# Side-chain preferences of a minibinder against Selenomonas guanylate kinase

The starting design was a 64-residue minibinder that laid two helices and a loop against guanylate kinase from Selenomonas. All structures and effects on binding are a computational model's presumably reasonable estimates, not measurements.

Target sequence: MVNKIYALVGPYASGKSTLAMQLISMGIHYIPTYTTREPRKDEYPPGIFRTLSQDEFFRQQFMVRVAYQGDYYGIKKDDILAALKLHPTSLILLDAGAITQLHHLLKSSLVTIYLMTDYVTLVSRMLKKGCDNDTIKYQLEYAESNKEYEAYKETDFIVKNTQEPHVALKQILTIMGLTTLLPKEKLAARLA

Starting binder: MKKTREEYEMFVDILIEVLGIRSEEEFKEQVKNLNEKLKGSPNGNTEEDVKEDYEIFLEKIKKQ

Computed backbone of the complex, before any changes:
């Protein structure tokens, strides 16, 4: 039970993908979400999602799976099991609708972190990314349908992500136990 | 798969701006600590990755 999966939860533009790319750059193992929907231009950084045809998607075994308006999303069972076997710290982006099920399946091996961001900030970030109106509408309706604004009630941790990204990142790294470089005086006090 | 320049810079920026790393000694200690804690993650730090990270780190601390 030393190996854990950390799940970032929050609506699109809450900072999940940006924080994921930062965490991956540090060497944290990332488990991708598979989908049947081709992302629109610049909607997500490369590698966050892997697109499958619908036929290919339904040949896979998923530990969690979500459907929305004919689109499907899932995290593969074997990817989760391999991560828990091989990697001390792994990262997923978790759909709010899957929190309860995945907590039930993984128990203490899963740690969930909600990225709290206000609605105006979400819309502003989508516009800054260059999202077209259809993408913005899709993502806002997805988040409402999936009750993502209320998901903080179900996660283990809440991290506010309305300021500079490195503030939230430092909190996440602390939750993961990866911020062990302290001034010598503080480190000595911690060890005492 | 070889990382892009942007991916190397992202990691180095995190070391400097988020973790407060300012010296070569701190850089080497933090990289060692991450490698030990992450146990050579598949996204991890090959010798080439560590060399690229170090060179970028030196460039950035020279500029302040």
């Amino acid at each position: 039970m030393v190996n854990k999966i950390y799940a970032l939860v929050g609506p699109y533009a809450s900072g999940k993908s940006t924080l994921a790319m930062q965490l991956i750059s540090m060497g944290i193992h990332y488990i991708p979400t598979y989908t049947t929907r081709e992302p629109r231009k610049d909607e997500y950084p490369p590698g966050i999602f892997r697109t499958l045809s619908q036929d290919e998607f339904f040949r896979q075994q998923f530990m969690v799976r979500v459907a929305y308006q004919g689109d499907y999303y899932g995290i593969k069972k074997d990817d989760i099991l391999a991560a828990l076997k091989l990697h001390p710290t792994s990262l997923i982006l978790l759909d709010a609708g899957a929190i309860t099920q995945l907590h039930h399946l993984l128990k203490s091996s899963l740690v969930t972190i909600y990225l709290m961001t206000d609605y105006v900030t979400l819309v502003s970030r989508m516009l800054k990314k260059g999202c077209d109106n259809d993408t913005i509408k899709y993502q806002l309706e997805y988040a409402e349908s999936n009750k993502e604004y209320e998901a903080y009630k179900e996660t283990d941790f809440i991290v506010k992500n309305t300021q500079e990204p490195h503030v939230a990142l430092k909190q996440i790294l602390t939750i993961m136990g990866l911020t062990t470089l302290l001034p010598k005086e503080k480190l000595a006090a911690r060890l005492a | 798969m070889k990382k892009t320049r942007e991916e190397y810079e992202m990691f180095v920026d995190i070391l400097i701006e988020v973790l407060g790393i300012r010296s070569e000694e701190e850089f080497k200690e933090q990289v060692k600590n991450l490698n030990e804690k992450l146990k050579g993650s598949p996204n991890g730090n090959t010798e080439e990755d560590v060399k690229e990270d170090y060179e970028i780190f030196l460039e950035k601390i020279k500029k302040q």

On binder helix 1, Met10, Phe11, Ile14 and Val18 covered a helical target surface including Ser25, Met26 and Leu169. Helix 2 and the following loop met target loops around Gly27, His87 and Leu178. All mutations below were in the binder.

## Helix 1 and the loop after helix 2

Step 1 changed Met10 to Val, Leu19 to Thr, Gln30 to Met and Ser41 to Tyr. Met10 had rested on target Met21, Gln22 and Ser25, Ser41 had hydrogen-bonded to the target's Gly27 backbone, and the others had made marginal contact. The variant was predicted to engage the target far less strongly than the starting design did. It had no reliable pose, so the cause remained unclear.

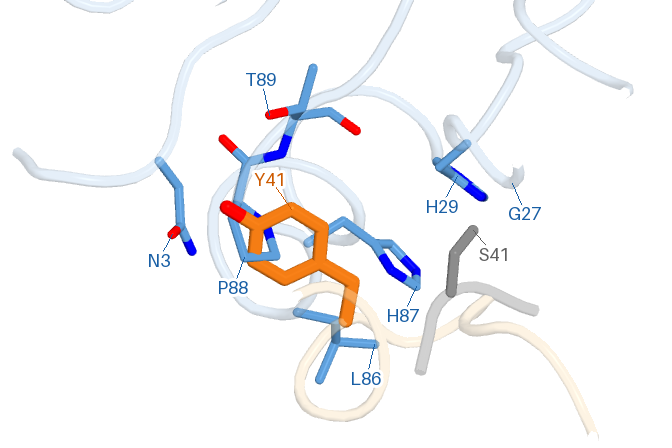
Ser41 to Tyr, overlaid on the earlier pose near target Gly27 and His87, with the old side chain gray, the new one orange and target residues blue. In every panel, a dashed line is a polar contact in that particular model; the text goes by what most predictions agree on, which may be fewer bonds.

Step 2 changed Asn33 to Gln and Asn43 to Gln. These had hydrogen-bonded to target Thr180 and the Ile28 backbone, respectively. Predicted binding was about unchanged, and the pair was not kept. Gln33 lay against target Thr180 and Gln43 against target His29, suggesting that neither hydrogen bond was essential.

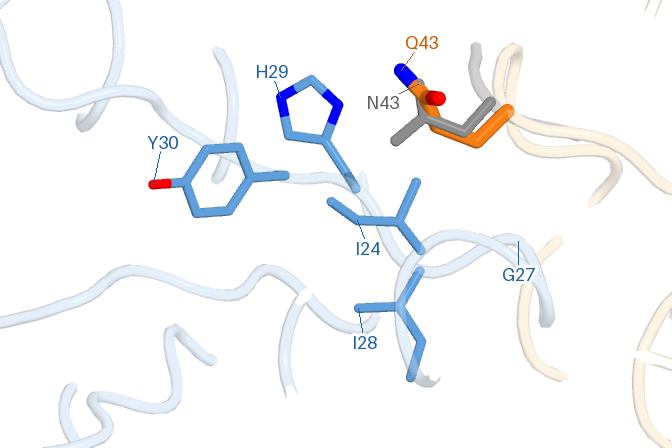
Asn43 to Gln beside target Gly27, Ile28 and His29.

Step 3 changed Lys3 to Met and Asn43 to Asp. Lys3 had grazed target Ser25, while Asn43 had met target Gly27 and Ile28. The pair produced much weaker predicted binding. No dependable pose emerged, but a carboxylate may be poorly tolerated near backbone carbonyls where neutral amides fitted.

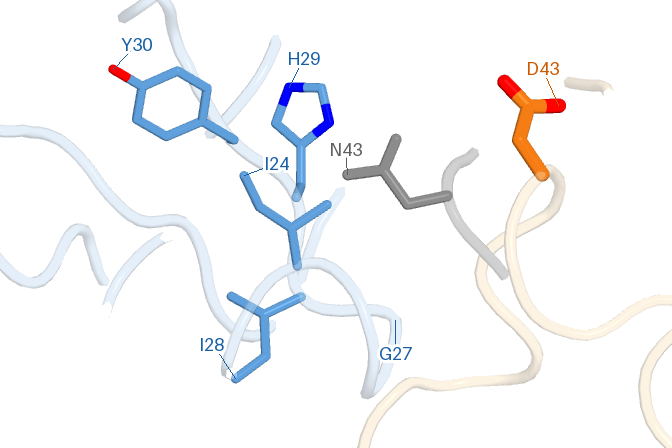
Asn43 to Asp beside target Gly27, Ile28 and His29.

Step 4 changed Val18 to Phe and Lys39 to Glu. Val18 had nestled among target His166, Leu169 and Lys170, and Lys39 had brushed target Pro88. The variant was predicted to bind less strongly than the working design, still the starting sequence. It could not be placed reliably, though the ring may have been too large for the valine's site.

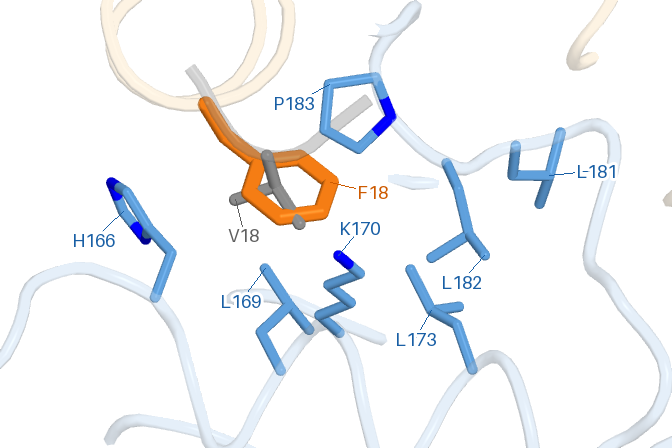
Val18 to Phe among target His166, Leu169 and Lys170.

Step 5 changed Met10 to Trp, Leu19 to Lys, Leu34 to Phe and Gly44 to Glu. Met10 had covered the target helix around Gln22, Leu34 had touched target Met26, and the others had made only glancing contact. Predicted binding fell sharply. Crowding by the aromatic rings was plausible, but there was no trustworthy pose to examine.

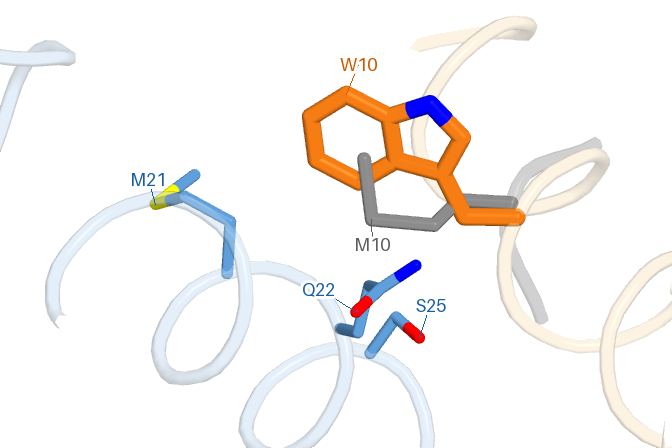
Met10 to Trp, overlaid on the earlier pose near target Met21, Gln22 and Ser25.

## The two helices and their connecting loop

Step 6 changed Glu17 to Asp, Asn33 to His, Leu34 to Ile and Lys37 to Val. Glu17 had lacked a steady partner. On the target, Asn33 had hydrogen-bonded to Thr180, Leu34 had touched Met26, and Lys37 had bonded to the Gly177 backbone while leaning on Leu178. The set produced tighter predicted binding and became the working design. His33 took over the bond to target Gly177 and contacted Leu178 and Thr180, while Val37 stayed against Leu178. Asp17 and Ile34 made light contact, and binder Asn43 gained a hydrogen bond to target His29. A ring able to both pack and donate a hydrogen bond may suit the target loop, although no mutation was isolated.

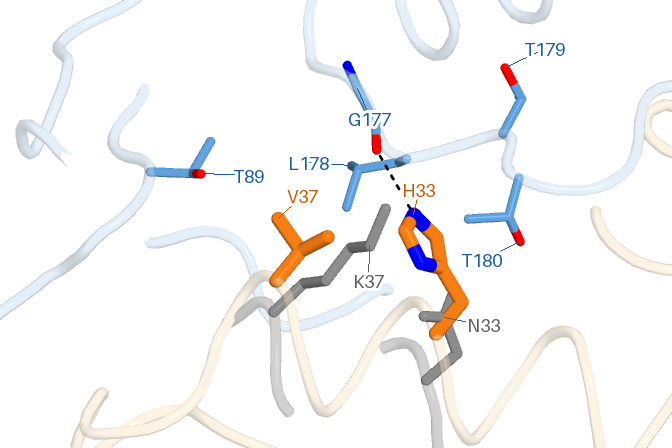
Lys37 to Val and Asn33 to His along target Gly177, Leu178 and Thr180.

Step 7 changed Val18 to Tyr, Glu26 to Asp, Gln30 to Val and Lys39 to Gly. Val18 had occupied its site by target Leu169, Gln30 had hydrogen-bonded to the target's Leu178 backbone, and the others had made little or no contact. The variant was predicted to engage the target far less strongly than the working design did. Asp26 formed a salt bridge with target Lys186, but the binder shifted, separating Ile14 from target Met26 and His33 from target Gly177 and Leu178. The bulky Tyr18, now reaching target Pro165, may have forced this movement.

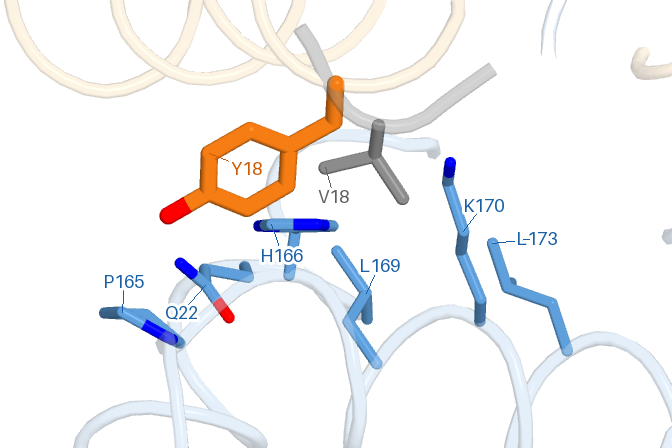
Val18 to Tyr near target Pro165, His166, Leu169 and Lys170.

Step 8 changed Ile21 to Val and Glu24 to Pro, neither position having had steady target contact. Predicted binding improved, and both were carried forward. Val21 only skimmed target Leu182 and Pro24 had no lasting partner, but binder Glu26 now reached target Leu182 and Pro183, and Ile34 settled onto target Met26. Proline often suits the start of a helix, so the benefit may have come indirectly from steadying helix 2.

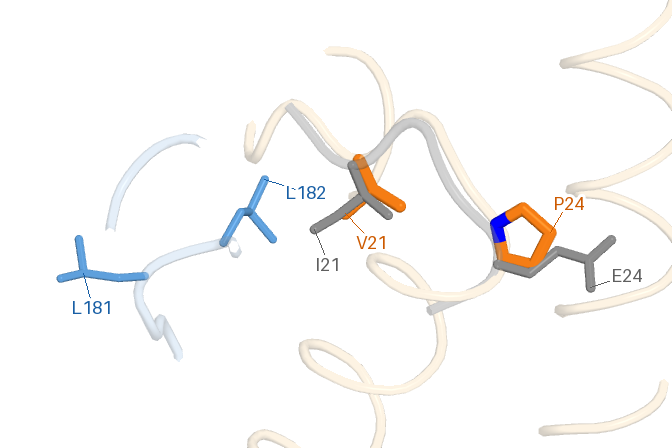
Ile21 to Val and Glu24 to Pro, with target Leu181 and Leu182.

Step 9 changed Lys3 to Leu and Glu7 to Ser. Lys3 had by now formed a hydrogen bond to the backbone of target Ser25, which Glu7 had brushed. The pair produced weaker predicted binding. Ser7 kept the light contact, but Leu3, whose side chain cannot donate a hydrogen bond, lost its hold, possibly explaining the decline.

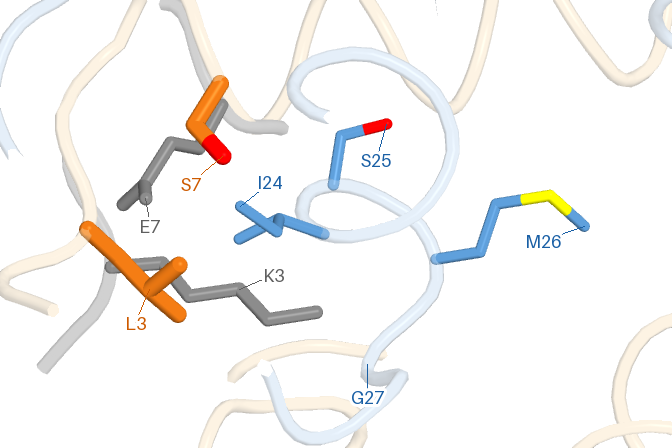
Lys3 to Leu and Glu7 to Ser near target Ser25.

Step 10 changed Val21 to Trp, Glu26 to Phe, His33 to Tyr and Pro42 to Phe. Val21 and Glu26 had adjoined target Leu182, His33 had bonded to the target backbone at Gly177 and Thr179, and Pro42 had rested on target His87. The variant was predicted to bind far less strongly than the working design. Without a credible pose, the loss could not be traced to any one ring.

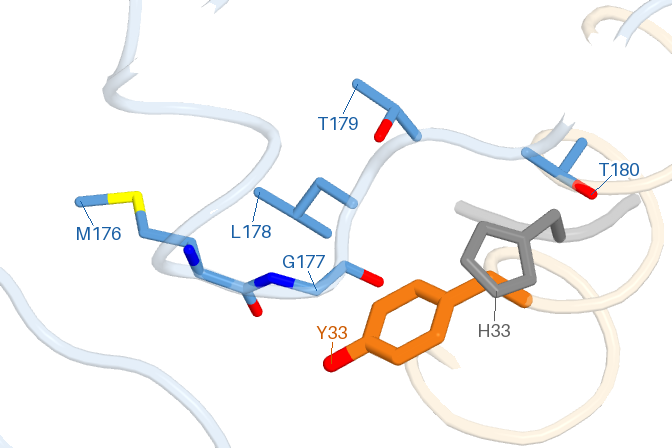
His33 to Tyr, overlaid on the earlier pose along target Gly177 to Thr180.

Step 11 changed Val21 to Met, Gln30 to Leu, Val37 to Gln and Asn45 to Val. Val21 had grazed target Leu182 and Val37 had touched target Leu178, while Gln30 and Asn45 had bonded to the target backbone at Leu178 and Met26, respectively. Predicted binding was greatly reduced. The pose was unresolved, but replacing hydrogen-bonding amides with hydrocarbon may have left target backbone groups unsatisfied.

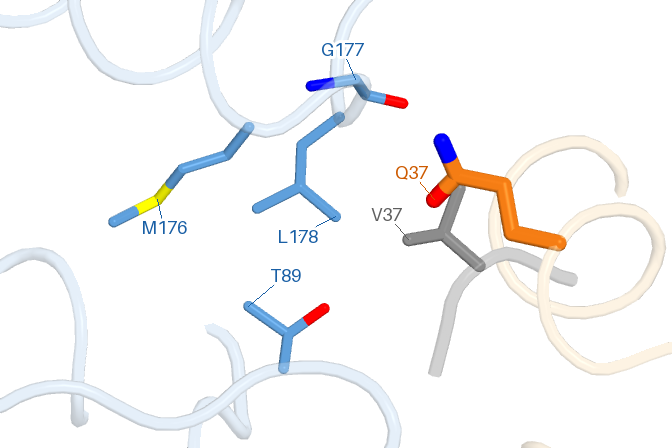
Val37 to Gln, overlaid on the earlier pose near target Thr89 and Leu178.

## The target's Ser25 patch and C-terminal region

Step 12 changed Glu7 to Gln and Asn35 to Leu. Glu7 had lightly touched target Ser25, and Asn35 had lacked a regular partner. The pair left predicted binding essentially unaltered and was not retained. Despite small rearrangements at binder Lys39 and Ser41, neither new side chain added contact, consistent with peripheral roles.

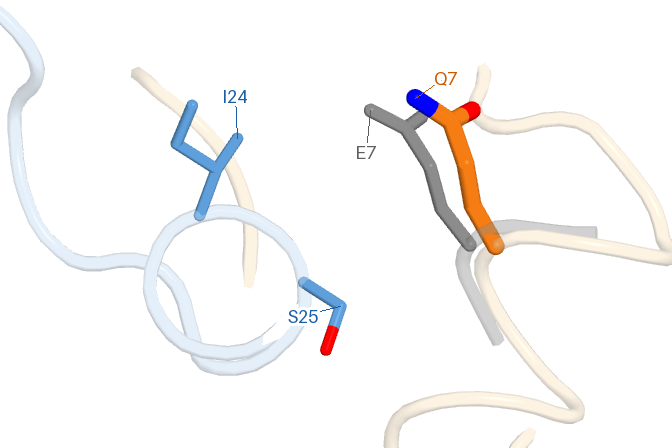
Glu7 to Gln near target Ile24 and Ser25.

Step 13 changed Lys3 to Gln and Ile34 to Trp. Lys3 had bonded to target Ser25, and Ile34 had lain against target Met26. The variant was predicted to engage the target far less strongly than the working design did. No clear pose was found, but as with phenylalanine in step 5, an aromatic ring may have overfilled position 34.

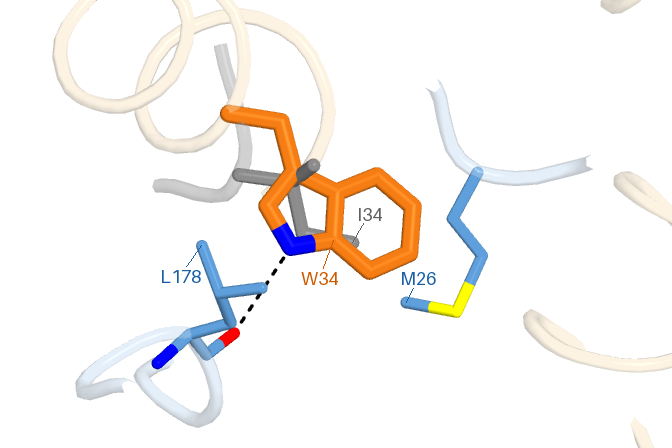
Ile34 to Trp beside target Met26 and Leu178.

Step 14 changed Glu7 to Ser, Phe11 to Gln, Ile14 to Val and Asp17 to Phe. On the target, Glu7 had brushed Ser25, Phe11 had covered Ser25 and Met26, Ile14 had spanned Gln22, Met26 and Leu169, and Asp17 had met His166. Predicted binding was reduced. Gln11 kept the same partners, but Val14 no longer reached target Gln22, Phe17 scarcely met target His166, and Ile34 lost target Met26. Thinner hydrophobic cover around that methionine was a plausible cause.

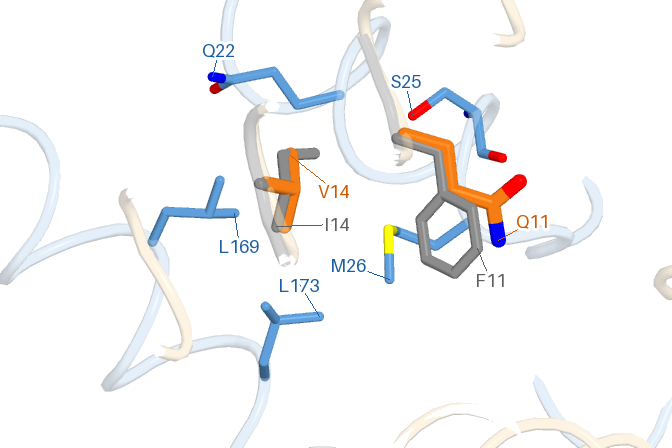
Ile14 to Val and Phe11 to Gln against target Gln22, Ser25, Met26 and Leu169.

Step 15 changed Glu7 to Gln and Gly20 to Leu. Glu7 had grazed target Ser25, and the Gly20 backbone had hydrogen-bonded to target Lys184. The pair produced tighter predicted binding and was kept. Leu20 lay against Leu187, Arg190 and Leu191 of the target's C-terminal helix, its backbone bonding to Arg190. Binder Leu19 traded target Leu173 for Thr179 and Thr180, while Val18 lost target Leu169. Gln7 remained marginal, as in step 12, making the new hydrophobic contact the likelier cause, though Leu20 was never tried alone.

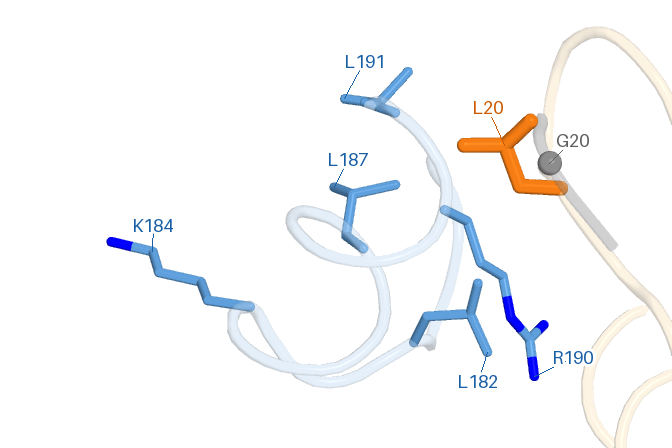
Gly20 to Leu against target Leu187, Arg190 and Leu191.

## The interface as a whole

The best design came from step 15 and was predicted to bind far better than the start, with a confidently modelled interface. It carried Gln7, Asp17, Leu20, Val21, Pro24, His33, Ile34 and Val37.

Final binder: MKKTREQYEMFVDILIDVLLVRSPEEFKEQVKHINEVLKGSPNGNTEEDVKEDYEIFLEKIKKQ

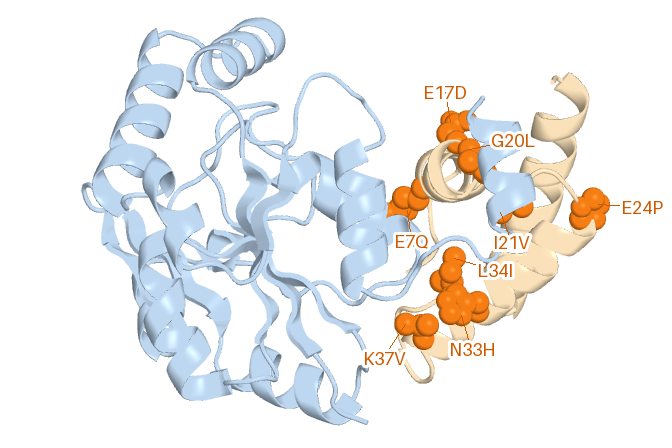
The final complex, with the target pale blue, the binder pale orange and side chains differing from the start shown as orange spheres.

The predictions favored hydrophobic side chains at binder positions 10, 11 and 14 over the target's Met21 to Met26 surface, and compact aliphatic ones at 18, 34 and 37. They also favored leucines at 19 and 20, extending the interface toward the target's C-terminal helix, and a design with proline at 24. Exposed target backbone appeared to suit hydrogen-bond donors, namely binder Lys3, Gln30, His33 and Asn45, along with a neutral amide at 43.

The predictions disfavored variants with aromatic rings at 18 or 34, aspartate at 43, polar residues at 19, nonpolar ones at 30, or replacements of Lys3 or Met10. Because every step combined mutations, these single-position preferences remain inferences.